# Side-chain replacements in a nanobody designed against CbtA

The target was the cytoskeleton-binding toxin CbtA of Escherichia coli.

Target sequence: MKTLPVLPGQAASSRPSPVEIWQILLSRLLDQHYGLTLNDTPFADERVIEQHIEAGISLCDAVNFLVEKYALVRTDQPGFSACTRSQLINSIDILRARRATGLMTRDNYRTVNNITLGKYPEAK

Starting nanobody, numbered sequentially rather than by an antibody scheme: DVQLVESGGGLVQAGGSLRLSCAASGFTFSDYNMYWGRQAPGKGREWVSGIGVRGRTTAYAKSVKGRFTISRDNAKNTLYLQMNNLKPEDTALYYCARDDGIFAGPDYWGQGTQVTVSS

This is the structural model for those sequences.
Amino acid sequence: MKTLPVLPGQAASSRPSPVEIWQILLSRLLDQHYGLTLNDTPFADERVIEQHIEAGISLCDAVNFLVEKYALVRTDQPGFSACTRSQLINSIDILRARRATGLMTRDNYRTVNNITLGKYPEAK
Amino acid sequence: DVQLVESGGGLVQAGGSLRLSCAASGFTFSDYNMYWGRQAPGKGREWVSGIGVRGRTTAYAKSVKGRFTISRDNAKNTLYLQMNNLKPEDTALYYCARDDGIFAGPDYWGQGTQVTVSS
Repeated sequence: MKTLPVLPGQAASSRPSPVEIWQILLSRLLDQHYGLTLNDTPFADERVIEQHIEAGISLCDAVNFLVEKYALVRTDQPGFSACTRSQLINSIDILRARRATGLMTRDNYRTVNNITLGKYPEAK
Repeated sequence: DVQLVESGGGLVQAGGSLRLSCAASGFTFSDYNMYWGRQAPGKGREWVSGIGVRGRTTAYAKSVKGRFTISRDNAKNTLYLQMNNLKPEDTALYYCARDDGIFAGPDYWGQGTQVTVSS
């Protein structure tokens, strides 16, 4: 079990833990694309997040397992699309969420990239 | 009665391949995410690969990505794991598991099938 402190008001701008990074990005992705909160999903439980990180499951895959399981429907409107209605998110959605939450700075780019791609802790 | 029965394990030389099967019964197979786990002697259980209810989403542990392929056939209530380029460190008891969520932990799992990879 990993117990990492979460400092109020600093989660996005300090050195957040891998669990905190997942919480921030999951909250953004669920709200933006499906109109849900963490508490609407099993990701409300930090142990579920820890298990995904330990297994090396990417953030994108974790959301898509949820989408597939519960048949979630995207609530956001894509721009011009082929009207092909994939309800899944992709790597572009992940990058946009990172940008929107301050997780694409020079100081955090590599670490957040590894955490979201299932490569944390980074192999040497 | 939920039952998960694994088969297809055995002894194989390094570099070889095996295909594991997991026959499911006693529940609506297509409603559940499924995964394969393994347990090597003297070690804890390790998640290996998972697959979504319709087979569209798959994920793999770093140690097996590119070598193992998970699949499912919902018409046959069967989960599969194709294991290629096997290594001695893949030696373990492999079990399939039903996940009543998004990999929050299994509510049911099988007895497992032994895979032994010799050098």

All structures and outcomes described here were predicted by computation, and none was measured in an experiment.

## 1. A59F and I102L

In the starting nanobody, the initial lead, A59 of CDR2 lay against target D61 and F65, and I102 of CDR3 against target P42, F43 and L66. Once A59F and I102L were introduced, the nanobody was predicted to bind more loosely, and the pair was dropped. F59 met target G56 and I57 instead, while L102 only grazed target P42 and V48. Both positions had lost their original packing, so this trial alone could not apportion the blame.

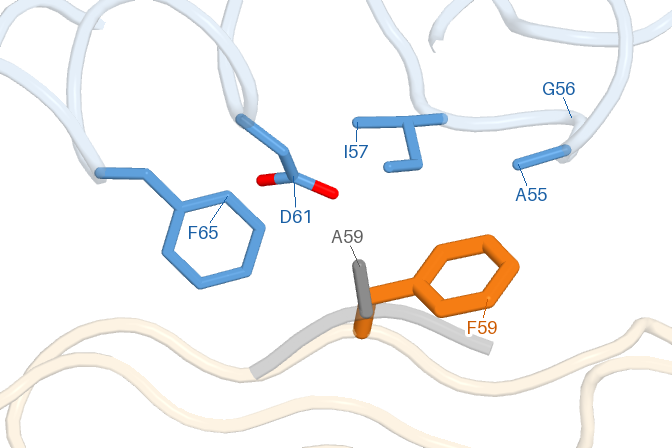
A59F beside target A55, G56, I57, D61 and F65, with the old side chain gray, the new one orange and target residues blue. Dashes in these pictures mark polar contacts in a single prediction; the discussion ignores those that don't recur across predictions.

## 2. N33E

N33E placed an acid in CDR1, where the asparagine had made only glancing contact with target F65 and K69. The variant was expected to bind about as tightly as the current lead and was not retained. E33 packed against target K69 and formed a salt bridge with it. The cost of stripping water from the charged groups may have cancelled their attraction.

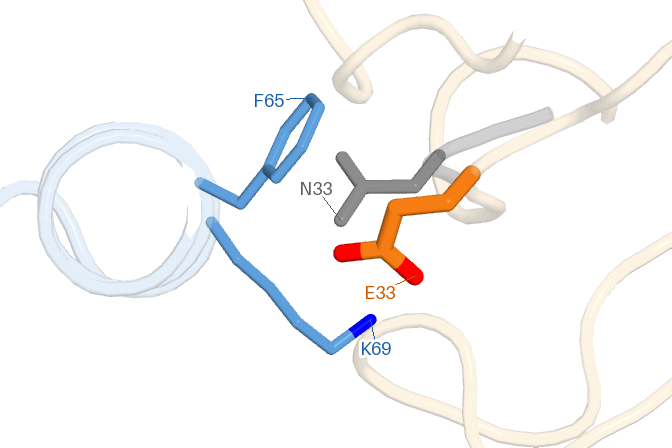
N33E with target F65 and K69.

## 3. I102L

I102L, now alone, replaced the CDR3 isoleucine that rested on target P42, F43 and L66. In the prediction it appeared detrimental to binding, and isoleucine was kept. L102 merely brushed target P42 and V48, while binder F103 picked up contacts with target F43, L66 and K69. Leucine and isoleucine differ only in where they branch, so this hydrophobic patch seemed to select for shape as well as nonpolar character.

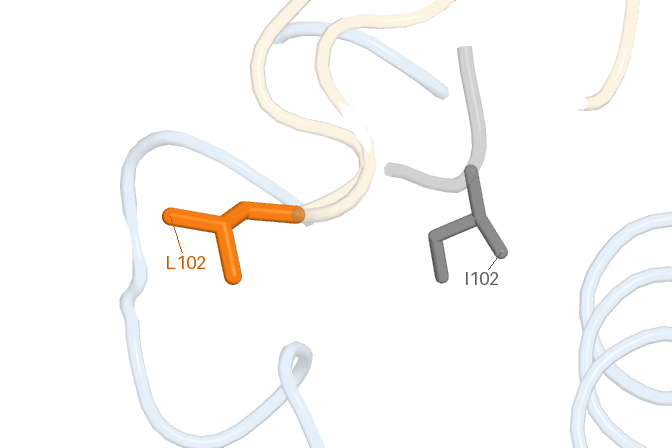
I102L, with the old binder laid onto the new pose and no target residue close enough to be drawn.

## 4. A59R

A59R put a long, charged side chain where the CDR2 alanine had touched target D61 and F65. Relative to the current lead, it was predicted to be highly detrimental to binding and was discarded. The variant could not be placed reliably on the target. Although arginine could in principle pair with target D61, the site plausibly lacked room for it, a reading consistent with the redirected F59 of trial 1.

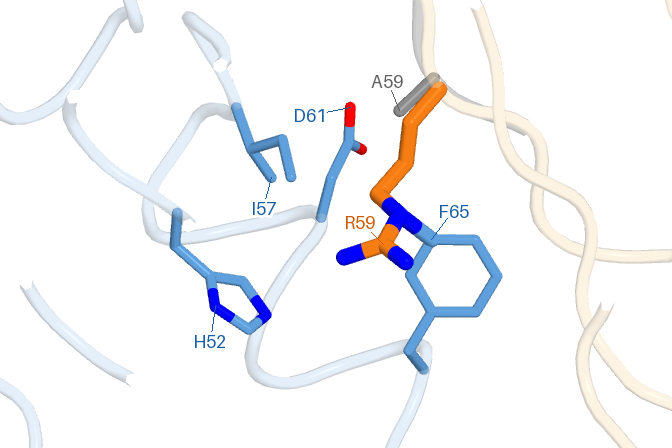
A59R with target H52, I57, D61 and F65.

## 5. I51V and T57D

I51V and T57D both altered CDR2. Binder I51 had scarcely reached target F65, whereas T57 packed against target N64 and F65 and hydrogen-bonded to target E68 through both backbone and side chain. The pair probably impaired binding severely, according to the prediction, and was rejected. No dependable binding geometry emerged. An aspartate near the acidic target residues D61 and E68 could have been repelled, but its effect was not separated from that of I51V.

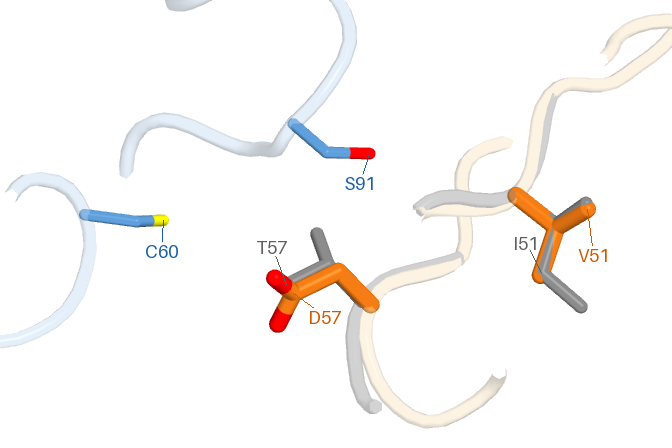
T57D and I51V, with the old binder laid onto the new pose and target C60 and S91 drawn.

## 6. G50M and G55R

G50M and G55R gave side chains to two CDR2 glycines. G50 had been in marginal contact with target F65, and the backbone of G55 had hydrogen-bonded to target E68. With both in place, the nanobody was predicted to bind more loosely, so the glycines stayed. M50 packed against target F65, but R55 lost the hydrogen bond, and binder R54 and R56 no longer packed against target E68. The turn may have needed glycine's backbone freedom at position 55, although neither replacement was tested alone.

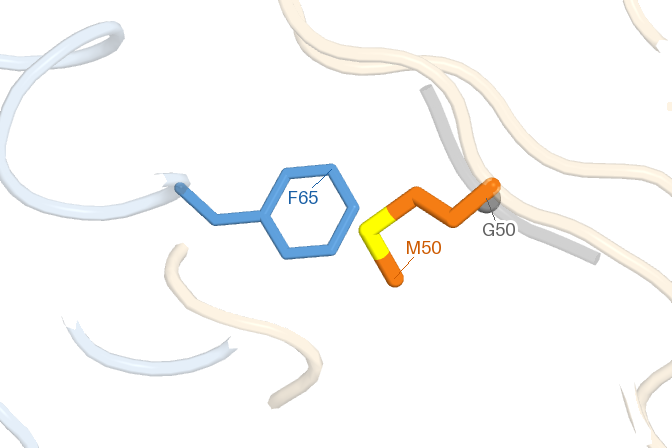
G50M with target F65.

## 7. F103L

F103L removed a CDR3 aromatic ring that had rested on target H52 and I57. The variant was expected to bind more weakly than the current lead and was set aside. L103 still reached both residues and added target A55, while binder W47, in the framework, lost its contact with that alanine. Binder D100 gained a salt bridge to target K69 as binder D31 lost its hydrogen bond there. These mixed changes offered no clear explanation, though a flat ring may have fitted the surface better.

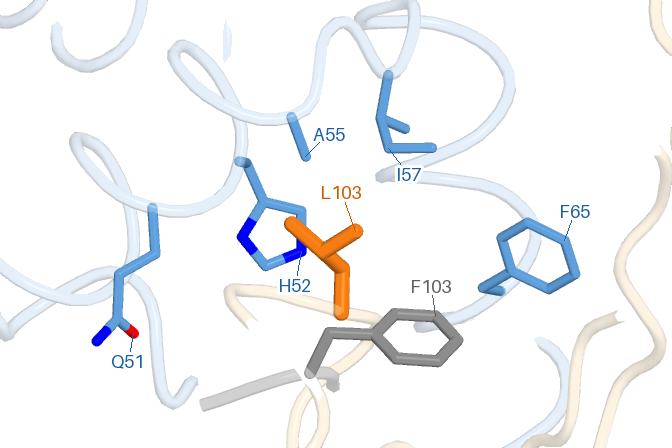
F103L with target Q51, H52, A55, I57 and F65.

## 8. R56L

R56L replaced a CDR2 arginine that lay along target E68 and hydrogen-bonded to it through the backbone. It appeared inconsequential for predicted binding, and the current lead was unchanged. L56 packed against target L88 instead, and the backbone of binder V53 gained a hydrogen bond to target E68. Gains and losses seemed to balance, suggesting that the positive charge was dispensable.

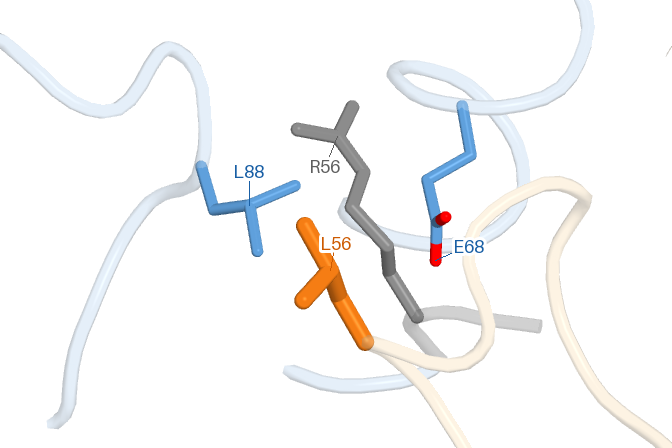
R56L with target E68 and L88.

## 9. G52Y and V53K

G52Y and V53K enlarged adjacent CDR2 residues. G52 had sat just within reach of target F65 and E68, and V53 had packed against target E68 and K69. Together they were predicted to be strongly detrimental relative to the current lead, and neither was kept. The modelled complex was too uncertain for its contacts to be read. Tyrosine may have crowded the closely approaching loop, or lysine may have been repelled by target K69.

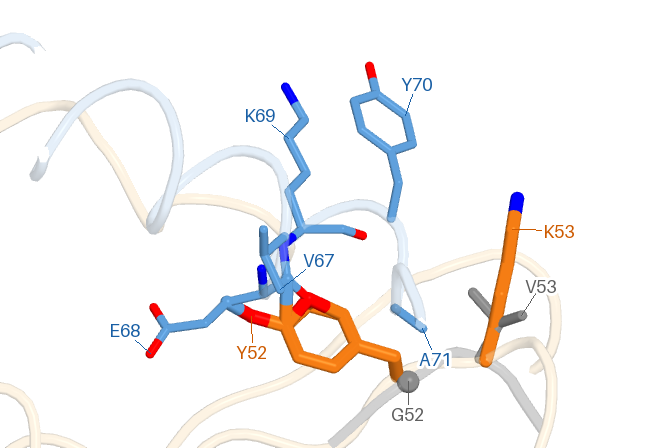
G52Y and V53K, with the old binder laid onto the new pose and target V67, E68, K69, Y70 and A71 drawn.

## 10. R54S and A104L

R54S shortened a CDR2 arginine that packed against and hydrogen-bonded to target E68, while A104L enlarged a CDR3 alanine that skimmed target V48 and Q51. The pair probably made little difference to binding, as computed, and was not carried forward. S54 bonded to target E68 through backbone and side chain, and L104 packed against target V48. A small hydrogen-bond donor may have sufficed at position 54, although opposing effects of the two replacements could not be excluded.

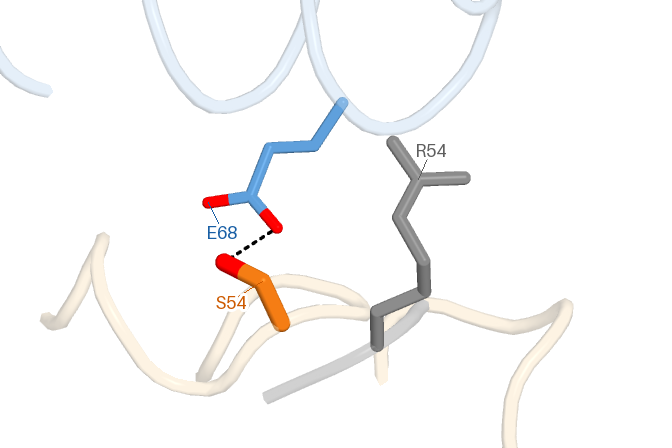
R54S with target E68.

## 11. A104S

A104S added a hydroxyl to the CDR3 alanine lying loosely beside target V48 and Q51. Once it was made, the nanobody was predicted to bind much as before, and alanine was retained. S104 touched the same residues just as lightly, which suggested a tolerant position at the rim of the interface.

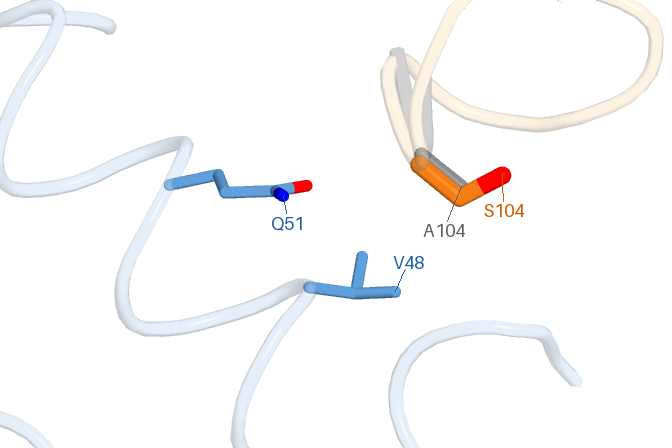
A104S with target V48 and Q51.

## 12. T57F and I102Y

T57F and I102Y introduced aromatic rings into CDR2 and CDR3. T57 had engaged target N64, F65 and E68, and I102 had covered target P42, F43 and L66. The variant was expected to bind far more weakly than the current lead and was abandoned. No trustworthy arrangement of the complex was found. Phenylalanine could not supply threonine's side-chain hydrogen bond, and tyrosine may have fitted the hydrophobic patch poorly; either or both could have been responsible.

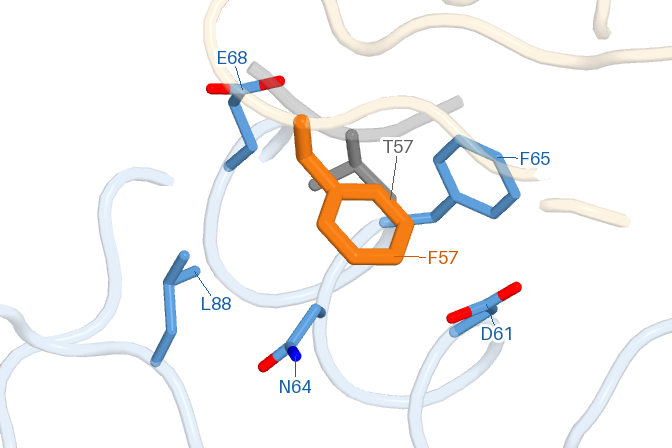
T57F with target D61, N64, F65, E68 and L88.

## 13. T57H

T57H alone replaced the CDR2 threonine that packed against target N64 and F65 and hydrogen-bonded to target E68. It appeared beneficial to predicted binding, and the variant became the current lead. H57 kept that packing and the backbone bond to target E68, and gave up the side-chain bond there for packing and a hydrogen bond with target D61. A ring able both to pack and to donate a hydrogen bond plausibly suited this partly acidic, partly aromatic helix face.

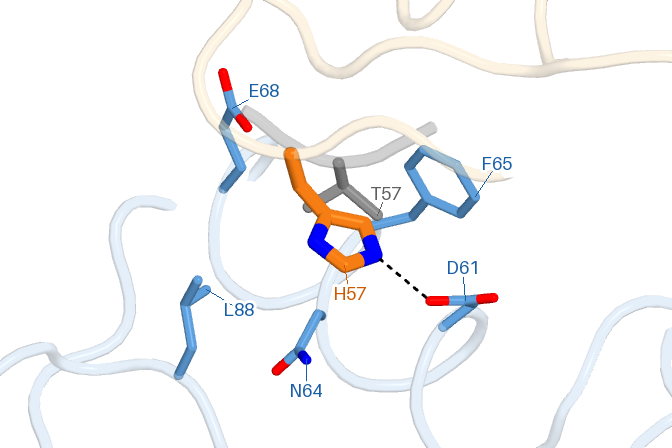
T57H with target D61, N64, F65, E68 and L88.

## 14. H57T and F103Y

H57T restored threonine where histidine had contacted target D61, N64, F65 and E68, and F103Y added a hydroxyl to the CDR3 ring, which in the current lead rested on target A55. The pair probably improved binding slightly, by the prediction, and was carried forward. T57 regained its side-chain bond to target E68 and bonded to the backbone of target N64, while Y103 spread across target Q51, A55 and I57.

The new lead differed from the starting nanobody only by F103Y, so tyrosine accounted for the predicted gain over the start, perhaps through broader coverage of the surface. Histidine at position 57 was not tested alongside it.

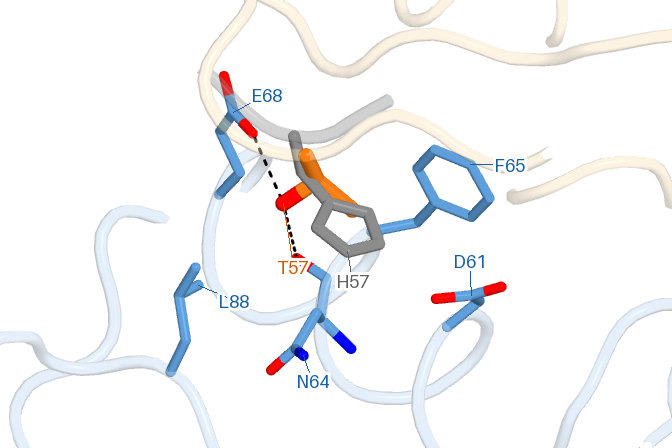
H57T with target D61, N64, F65, E68 and L88.

## 15. R56L

R56L was made again, now in the presence of Y103, with the CDR2 arginine still packed against target E68 and bonded to it through the backbone. With leucine in place, the nanobody was predicted to bind more tightly, and this variant became the current lead. Unlike in trial 8, L56 preserved both interactions, so the new backbone bond from binder V53 to target E68 came as an addition. That may explain the benefit, which evidently depended on the residue at binder position 103.

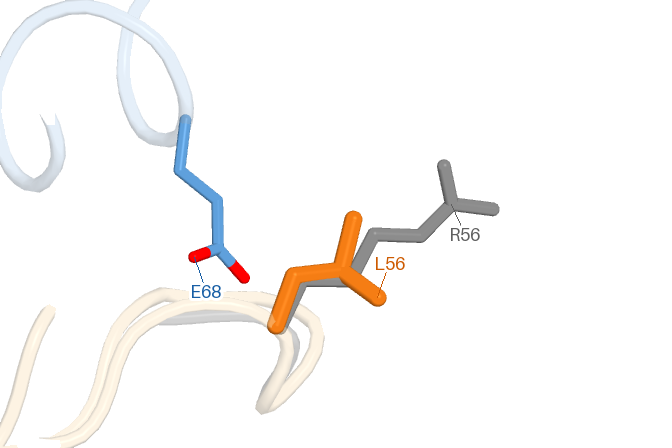
R56L with target E68.

## 16. I102L

I102L was repeated in the current lead, whose CDR3 isoleucine contacted target P42, F43, H52, F65 and L66. The variant was expected to bind more weakly and was not kept. The nanobody shifted on the target, L102 packed only against target Q51, and binder V53, G55 and L56 lost their backbone bonds to target E68. As in trial 3, leucine left the hydrophobic patch, suggesting that isoleucine's fit there helped to position the whole nanobody.

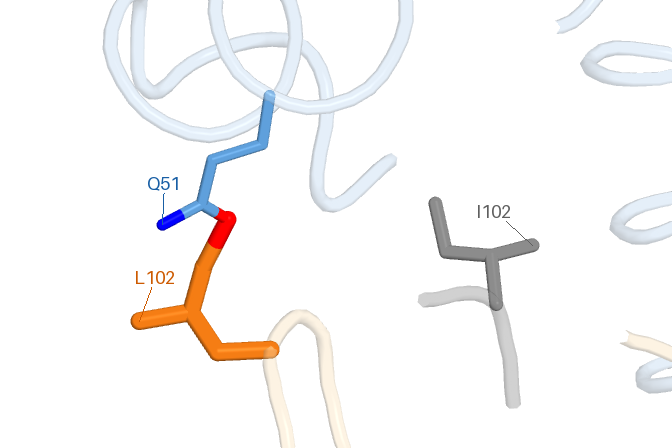
I102L, with the old binder laid onto the new pose and target Q51 drawn.

## The final design and the preferences of CbtA

The best design was that of trial 15, carrying R56L and F103Y. It was predicted to bind far better than the starting nanobody, and its interface was modelled with moderate confidence.

Final sequence: DVQLVESGGGLVQAGGSLRLSCAASGFTFSDYNMYWGRQAPGKGREWVSGIGVRGLTTAYAKSVKGRFTISRDNAKNTLYLQMNNLKPEDTALYYCARDDGIYAGPDYWGQGTQVTVSS

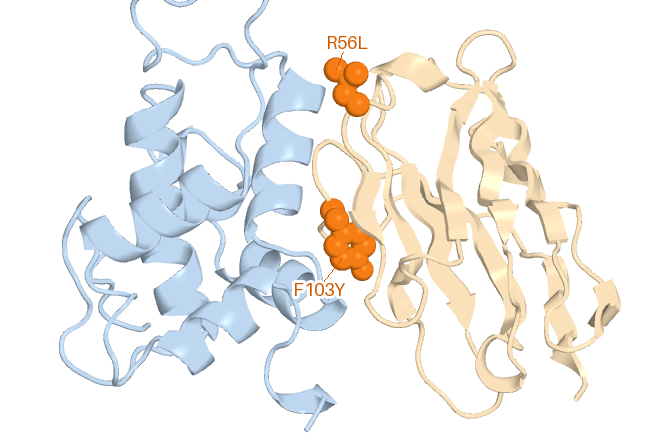
The whole final complex, with the target pale blue, the binder pale orange and the side chains changed by R56L and F103Y as orange spheres.

The predictions favored a CDR2 loop whose backbone, from V53 to T57, hydrogen-bonded to target E68, with binder D31 and N33 bonding to target K69 and F65, respectively. Binder position 57 suited a hydrogen-bond donor that could also pack, either threonine or histidine, and position 59 suited the small alanine. In CDR3, they favored isoleucine at 102 on the hydrophobic patch around target F43 and L66, and an aromatic ring at 103, preferably tyrosine, which shared target A55 and I57 with binder W47. Leucine at binder position 56 helped only alongside that tyrosine, while positions 33, 54 and 104 seemed tolerant of the replacements tried.

The predictions disfavored leucine at binder position 102 or 103 and bulky residues at 59. With less certainty, because these replacements came in pairs, they also argued against enlarging the CDR2 glycines, lysine at 53, aspartate or phenylalanine at 57, and tyrosine at 102.